Scientist: What surface does this nanobody cover on its target, the IS66 family accessory protein TnpB from Steroidobacter?

Colleague: A patch of hydrophobic strand residues, bordered by loops that carry both charges. Every structure and change in binding here is a computer prediction rather than an observation.

Scientist: The target sequence is MMRPGAEVAVYLCVAPVDGRKQAASLALLVEQSLGRNVFEPALYVFTTRRRDRVRILYWERNGLCLWSKRLEQQQFIWPRSAPGETVTMNGRTLNALLDGFDVFSQGHRELEIRRVG

The starting nanobody is QVQLQESGGGLVQAGGSLRLSCAASGSTVSDNTMTWYRQAPGKQREWVATMATEGYKYYASSVEGRFTLSRDNAKNTVYLQMNSLKPEDTAVYYCNLFRDMRAYWGQGTQVTVSS

In silico complex, binder last:
């Protein structure tokens, strides 16, 4: 089973994204809305409005990969009041989020604020 | 087991050039995505440039046209040629190897660009 490494760079998109978007559409969102390069070796993390699904977009060697996890009965705990478009973290924190923990309580890392334009 | 060692940093005047090296052991540079990051004091780590396994090269807009990636497969080493250096390029530069959602980091090499 593939699991994010503890030290990988992670950029979490605070705003929910339509669950019908596929890898190419998410890559455009990374570049146009988040102002980042999808070829950076990082994990771009999204949720849907219901917060029951996480999708991870990343470039791997020679292709664009999209990994998904859906909770059957629960929702992922997602930031609500982050000032800006993304939250920066590492794979250790992402793994805790994927396991259902609240990683956005007190002690949260300083948010990276990115502006379009 | 994967180990990365950066070298080639130093002090240089604005407009000058440096070439950074990242020597790898425990994994092959041509088989993995190799990336340079940098971090200035008090700032978050910034992506600089990536070389994909097929040899495609991608650059941050802040360095495009000034920095060039290359590699030497026989030496298992990736290079970052930095030209037209600016004071804002001052940072510790880190080499990164990425595969299967995992990242391996070197210890970094200091680059200081004086005005």

Numbering runs sequentially along each chain, with no antibody scheme. What do Phe98→Trp and Arg102→His in the binder's CDR3 do?

Colleague: Phe98 rests against the target's Val8, Pro41 and Tyr58, while Arg102 grazes its Gly5. Predicted affinity decreases, and the pose is too uncertain to read contacts from. Tryptophan may be too bulky there.

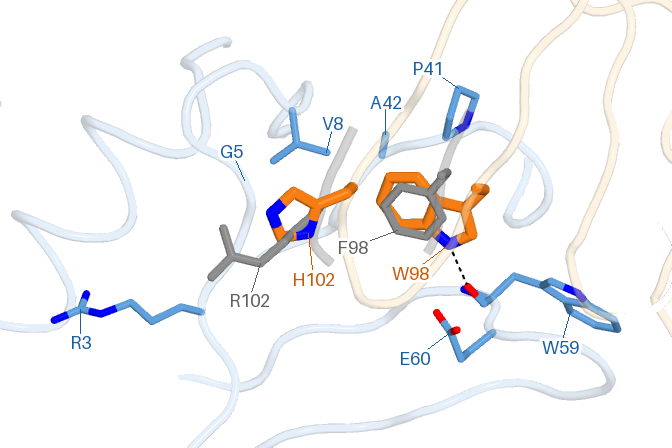
Phe98→Trp and Arg102→His near target Gly5, Val8 and Pro41, with old side chains gray, new ones orange and the target blue. Only one of the repeated predictions is pictured each time, with dashes for its possible hydrogen bonds; the discussion ignores those that don't recur across predictions.

Scientist: What about Tyr58→Ile, Tyr59→Phe and Phe98→Tyr?

Colleague: The binder's own Tyr58, in CDR2, leans on target Phe39, its Tyr59 makes no lasting contact, and Phe98 occupies the hydrophobic patch. This mutant is predicted to bind worse, without a reliable pose. Burying a hydroxyl at 98 could be costly.

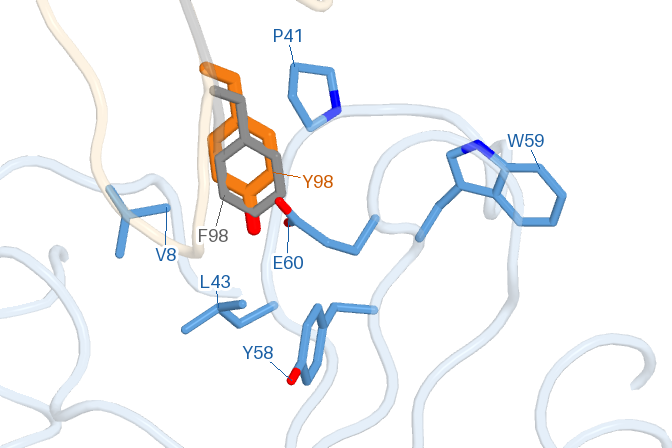
Phe98→Tyr beside target Val8, Pro41 and Tyr58.

Scientist: And Thr33→Gln with Glu54→Asn?

Colleague: Thr33, in CDR1, just brushes target Arg61, and Glu54, in CDR2, lies against target Asn62. Predicted affinity increases, so this becomes the baseline. Gln33 hydrogen-bonds to the backbone of target Phe39, while Asn54 has no stable contact. The binder's Arg102 settles on target Gly5, and its Arg99 is no longer close to the like-charged target Arg61. Glutamine's longer reach plausibly helps, though the two mutations aren't separated.

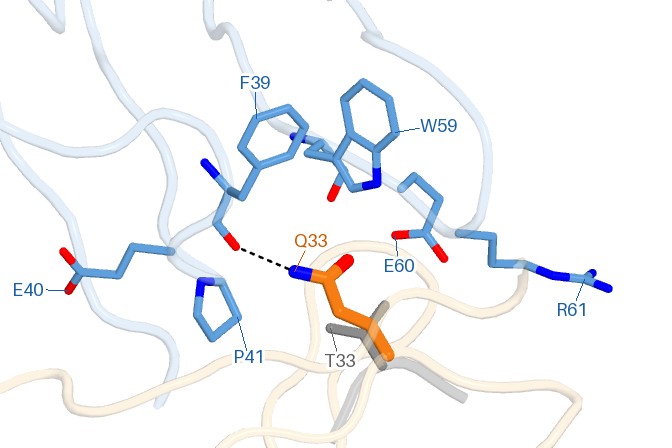
Thr33→Gln among target Phe39, Trp59 and Arg61.

Scientist: From that baseline, how do Ala52→Asp and Tyr58→Lys fare?

Colleague: Ala52 skims target Arg61, and binder Tyr58 lies on target Phe39. The pair is predicted to be tolerated, with no real change, so the baseline stays. Asp52 only grazes target Trp59 and Arg61, and binder Arg99 nears Arg61 again. Lys58 still meets Phe39, its hydrocarbon stem perhaps substituting for the ring.

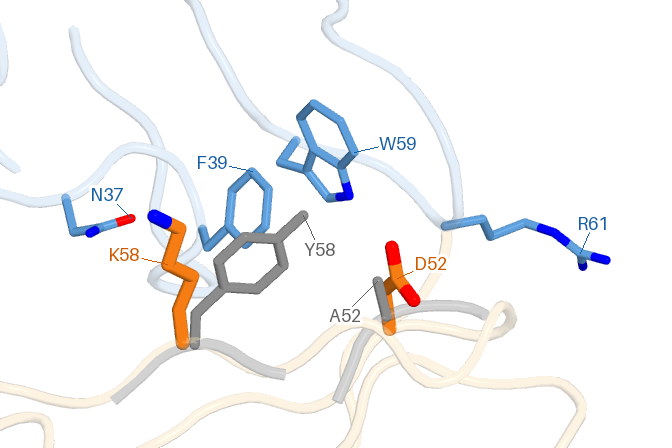
Tyr58→Lys and Ala52→Asp near target Phe39, Trp59 and Arg61.

Scientist: Suppose we combine Thr53→Gln, Phe98→Arg and Met101→Leu.

Colleague: Thr53 rests on target Arg61 and hydrogen-bonds to its backbone. Phe98 covers target Val8, Pro41 and Tyr58. Met101 nestles among target Pro4, Leu43, Ile56 and Tyr58, with a backbone bond to Gly5. Computed binding goes down sharply, and no dependable pose emerges. A charge at 98 and a branched chain at 101 could both disrupt the hydrophobic center.

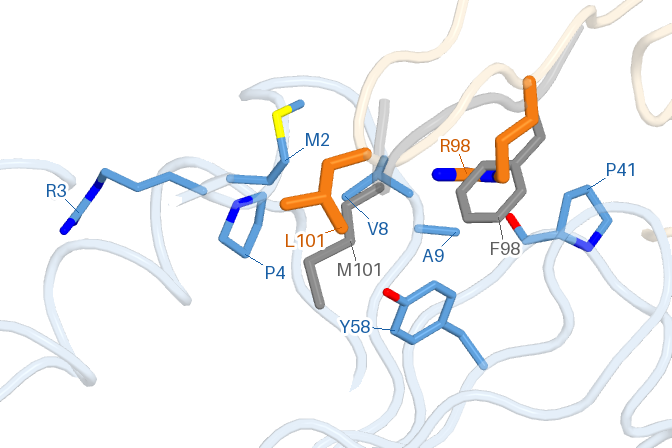
Met101→Leu and Phe98→Arg, laid onto the earlier design's pose, near target Pro4, Val8 and Pro41.

Scientist: What happens with Asn96→Asp and Phe98→Leu?

Colleague: Asn96 lightly touches target Pro41, which Phe98 also covers. This is a much poorer predicted binder, with uncertain placement. Leucine lacks the ring's flat face, and aspartate puts a charge beside a nonpolar surface, so either could be responsible.

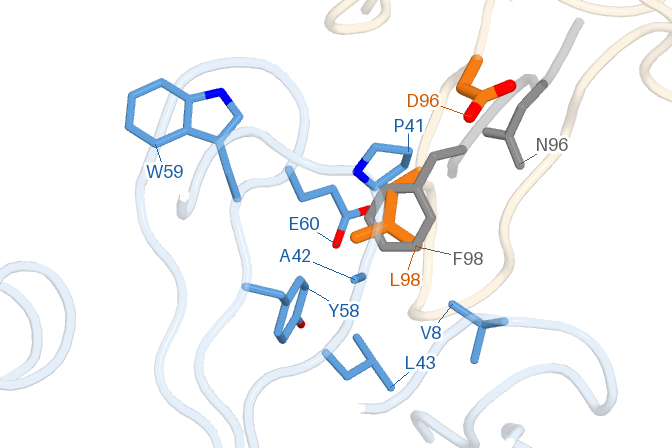
Phe98→Leu and Asn96→Asp near target Val8, Pro41 and Tyr58.

Scientist: And Thr53→Leu with Tyr58→Trp, both in CDR2?

Colleague: Thr53 holds the backbone of target Arg61, and binder Tyr58 contacts target Phe39. The combination is predicted to be damaging, and the pose is unresolved. Both replacements are larger and might crowd these loops.

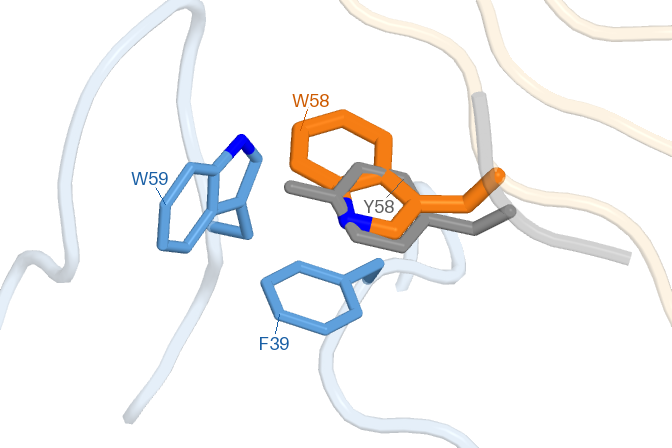
Binder Tyr58→Trp beside target Phe39 and Trp59.

Scientist: How about Asp31→Glu and Phe98→Asn?

Colleague: Asp31, in CDR1, hydrogen-bonds through its backbone to target Arg61, while Phe98 sits on the hydrophobic patch. Predicted affinity decreases steeply, with no trustworthy pose. Glutamate keeps both charge and backbone, so the small, polar asparagine seems the likelier cause.

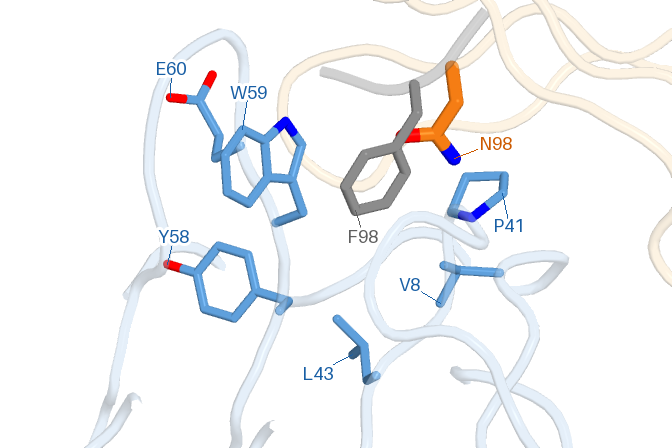
Phe98→Asn beside target Val8, Pro41 and Tyr58.

Scientist: What of Met101→Tyr with Arg102→Gln?

Colleague: Met101 fits between target Pro4, Leu43, Ile56 and Tyr58, and Arg102 rests on target Gly5. The mutant is predicted to bind far worse, and its position is unclear. A rigid ring may not follow the contours that flexible methionine can.

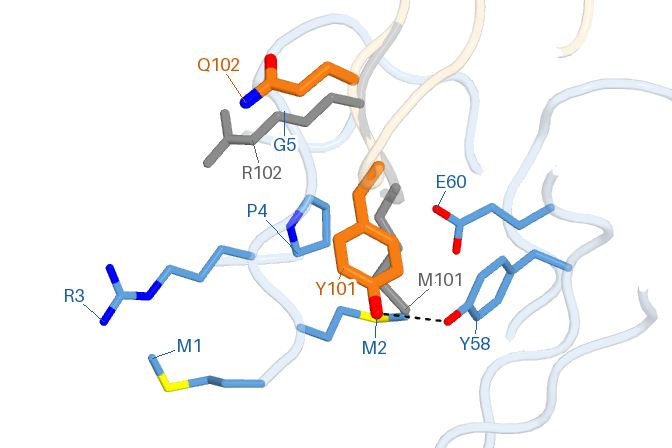
Met101→Tyr and Arg102→Gln near target Pro4, Gly5 and Tyr58.

Scientist: And Thr35→Ile with Ala52→Asp?

Colleague: Thr35, in CDR1, lies against target Pro41, and Ala52 hardly reaches target Arg61. Computed binding goes down, leaving no convincing pose. Asp52 appears in the earlier neutral mutant, so suspicion falls on isoleucine's extra bulk.

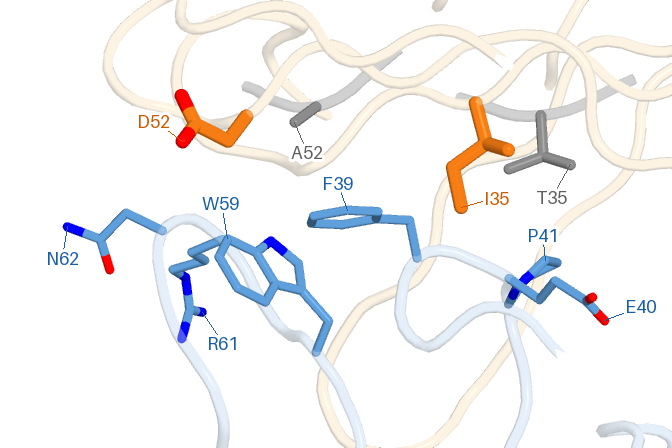
Thr35→Ile and Ala52→Asp near target Pro41, Arg61 and Asn62.

Scientist: What do Ala52→Asp, Asp100→Gly and Ala103→Ser do together?

Colleague: Ala52 is at the fringe of target Arg61, and Ala103 touches target Val8. Asp100 contacts target Met2 and bonds through its backbone to target Glu60, which puts two negative charges close together. The set is predicted to be advantageous and becomes the baseline.

Gly100 keeps the backbone bond without the repulsion, a plausible source of the gain, though none of the three is isolated. Asp52 now meets target Asn62, and Ser103 makes only glancing contacts. The binder's Thr50 gains a hydrogen bond to the backbone of target Phe39, and its Thr53 pairs backbone to backbone with target Arg61.

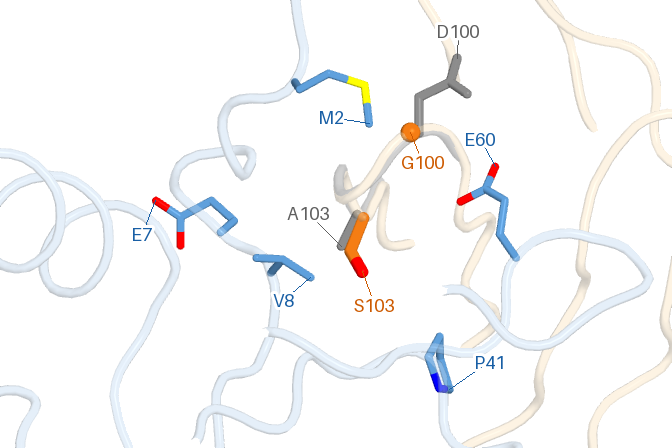
Asp100→Gly and Ala103→Ser near target Met2, Val8 and Glu60.

Scientist: On that design, what about Phe98→Leu, Gly100→His and Ser103→Val?

Colleague: Phe98 still covers target Val8, Pro41 and Tyr58, Gly100 bonds to target Glu60, and Ser103 skims target Glu7, Val8 and Pro41. Predicted affinity decreases greatly, and the pose is doubtful. Both Leu98 mutants fare badly, suggesting the ring matters, although added bulk at 100 and 103 may contribute.

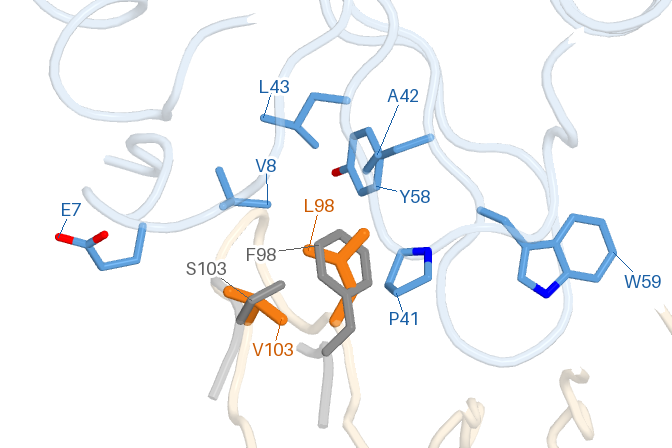
Phe98→Leu and Ser103→Val near target Glu7, Val8 and Pro41.

Scientist: And Tyr58→Ile with Gly100→Tyr?

Colleague: Binder Tyr58 touches target Phe39, and Gly100 offers its backbone to target Glu60. The result is a poorer predicted binder. Both contacts survive, and binder Met101 picks up target Ile56, but binder Thr50 loses its bond to Phe39. Beyond that loss, the contacts explain little.

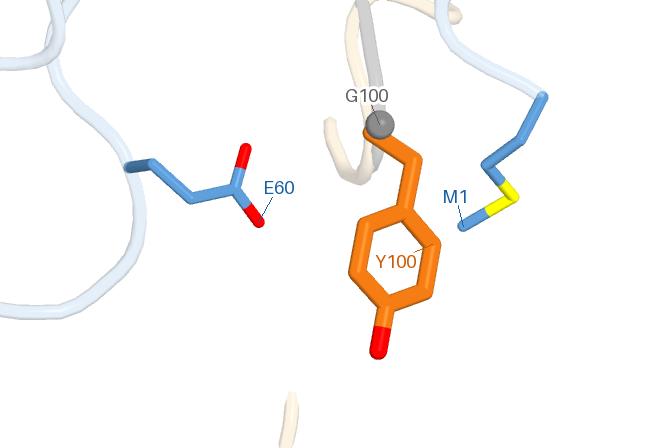
Gly100→Tyr beside target Met1 and Glu60.

Scientist: How does Tyr58→Lys go with Met101→Phe?

Colleague: Binder Tyr58 lies on target Phe39, while Met101 reaches target Pro4, Leu43, Tyr58 and Trp67. The pair is predicted to be severely damaging, with no settled pose. Since Lys58 is part of the neutral mutant, the likelier problem is again a ring at 101.

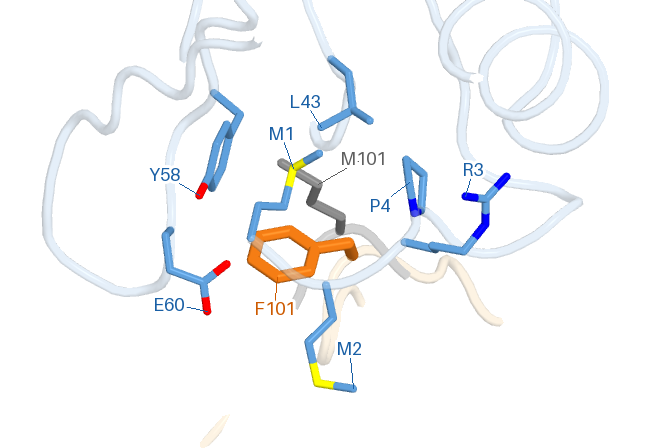
Met101→Phe among target Pro4, Leu43 and Tyr58.

Scientist: What about Gln33→Glu, Tyr58→Lys and Arg99→Ile?

Colleague: Gln33 hydrogen-bonds to the backbones of target Phe39 and Arg61 and rests on its Trp59. Binder Tyr58 meets Phe39, and Arg99 grazes target Glu60. Computed binding goes down. Glu33 loses both bonds, probably because a carboxylate cannot donate to backbone carbonyls as an amide can. Lys58 and Ile99 keep the old contacts. Binder Thr50 loses its Phe39 bond, and binder Met101 trades target Trp67 for Met2 and Arg3.

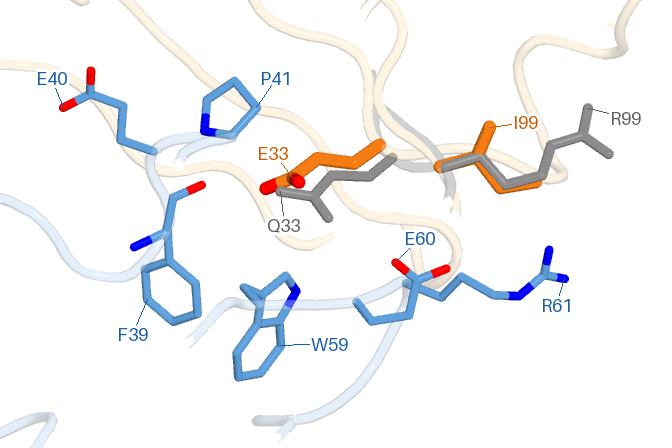
Gln33→Glu and Arg99→Ile near target Phe39, Trp59, Glu60 and Arg61.

Scientist: And Asp52→Asn, Phe98→Ile and Met101→Tyr?

Colleague: Asp52 contacts target Asn62, while Phe98 and Met101 cover the hydrophobic surface around target Pro41 and Leu43. This mutant is predicted to bind much worse and cannot be placed reliably. Reshaping both central side chains probably spoils the fit.

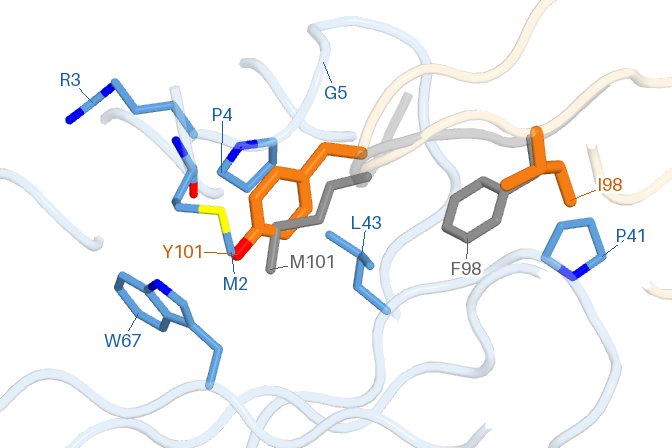
Met101→Tyr and Phe98→Ile, laid onto the earlier design's pose, near target Pro4, Pro41 and Leu43.

Scientist: What do Gln33→Tyr and Thr53→Ser do?

Colleague: Gln33 bridges the backbones of target Phe39 and Arg61 beside Trp59, and Thr53 pairs with the Arg61 backbone. Predicted affinity increases markedly, making this the baseline. Tyr33 keeps the Phe39 bond, adds one to Trp59, and nestles against target Phe39, Pro41 and Trp59. Ser53 preserves threonine's contacts.

Binder Asn54 now meets target Asn62, binder Phe98 shifts from target Tyr58 to Ala42 and Trp59, and binder Thr50 loses its Phe39 bond. Tyrosine probably suits this spot by supplying both a broad ring and a hydrogen-bond donor, though serine's share is unknown.

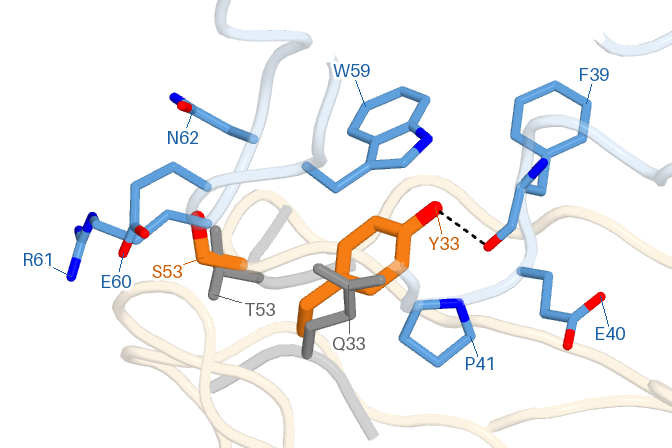
Gln33→Tyr and Thr53→Ser near target Phe39, Pro41, Trp59 and Arg61.

Scientist: Which design comes out best overall?

Colleague: That one, a far better predicted binder than the start, with a confidently modelled interface. It carries Thr33→Tyr, Ala52→Asp, Thr53→Ser, Glu54→Asn, Asp100→Gly and Ala103→Ser.

Its sequence is QVQLQESGGGLVQAGGSLRLSCAASGSTVSDNYMTWYRQAPGKQREWVATMDSNGYKYYASSVEGRFTLSRDNAKNTVYLQMNSLKPEDTAVYYCNLFRGMRSYWGQGTQVTVSS

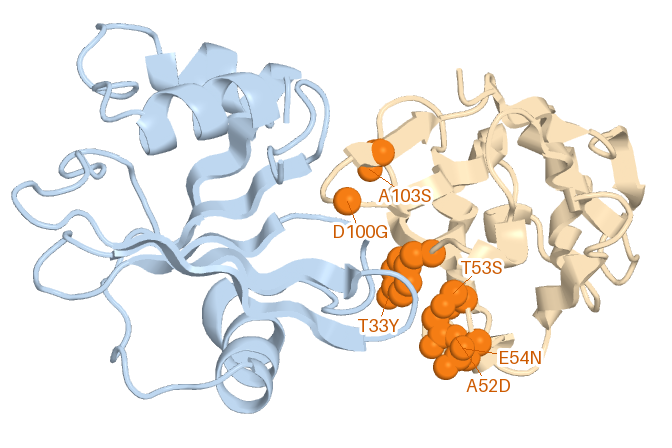
The final complex, with the target pale blue, the binder pale orange and side chains that differ from the start as orange spheres.

Scientist: So what does this target want from a binder?

Colleague: The predictions favor a hydrophobic center, with binder Phe98 over target Val8, Pro41 and Trp59, and flexible Met101 among target Pro4, Leu43, Ile56, Tyr58 and Trp67. Every mutant replacing either is predicted to bind worse, though always alongside other mutations. At 33 they favor an aromatic hydrogen-bond donor. The binder's Thr35, Tyr37, Trp47 and Tyr58 cover the target loop from Asn37 to Pro41.

At the charged edge, they favor small residues at binder 53 and 100, with backbone bonds to target Arg61 and Glu60, and salt bridges from binder Asp31 to Arg61 and binder Arg99 to Glu60. They suggest avoiding acids at 33 and 100, rings at 101, polar or aliphatic replacements at 98, and extra bulk at 35 and 53.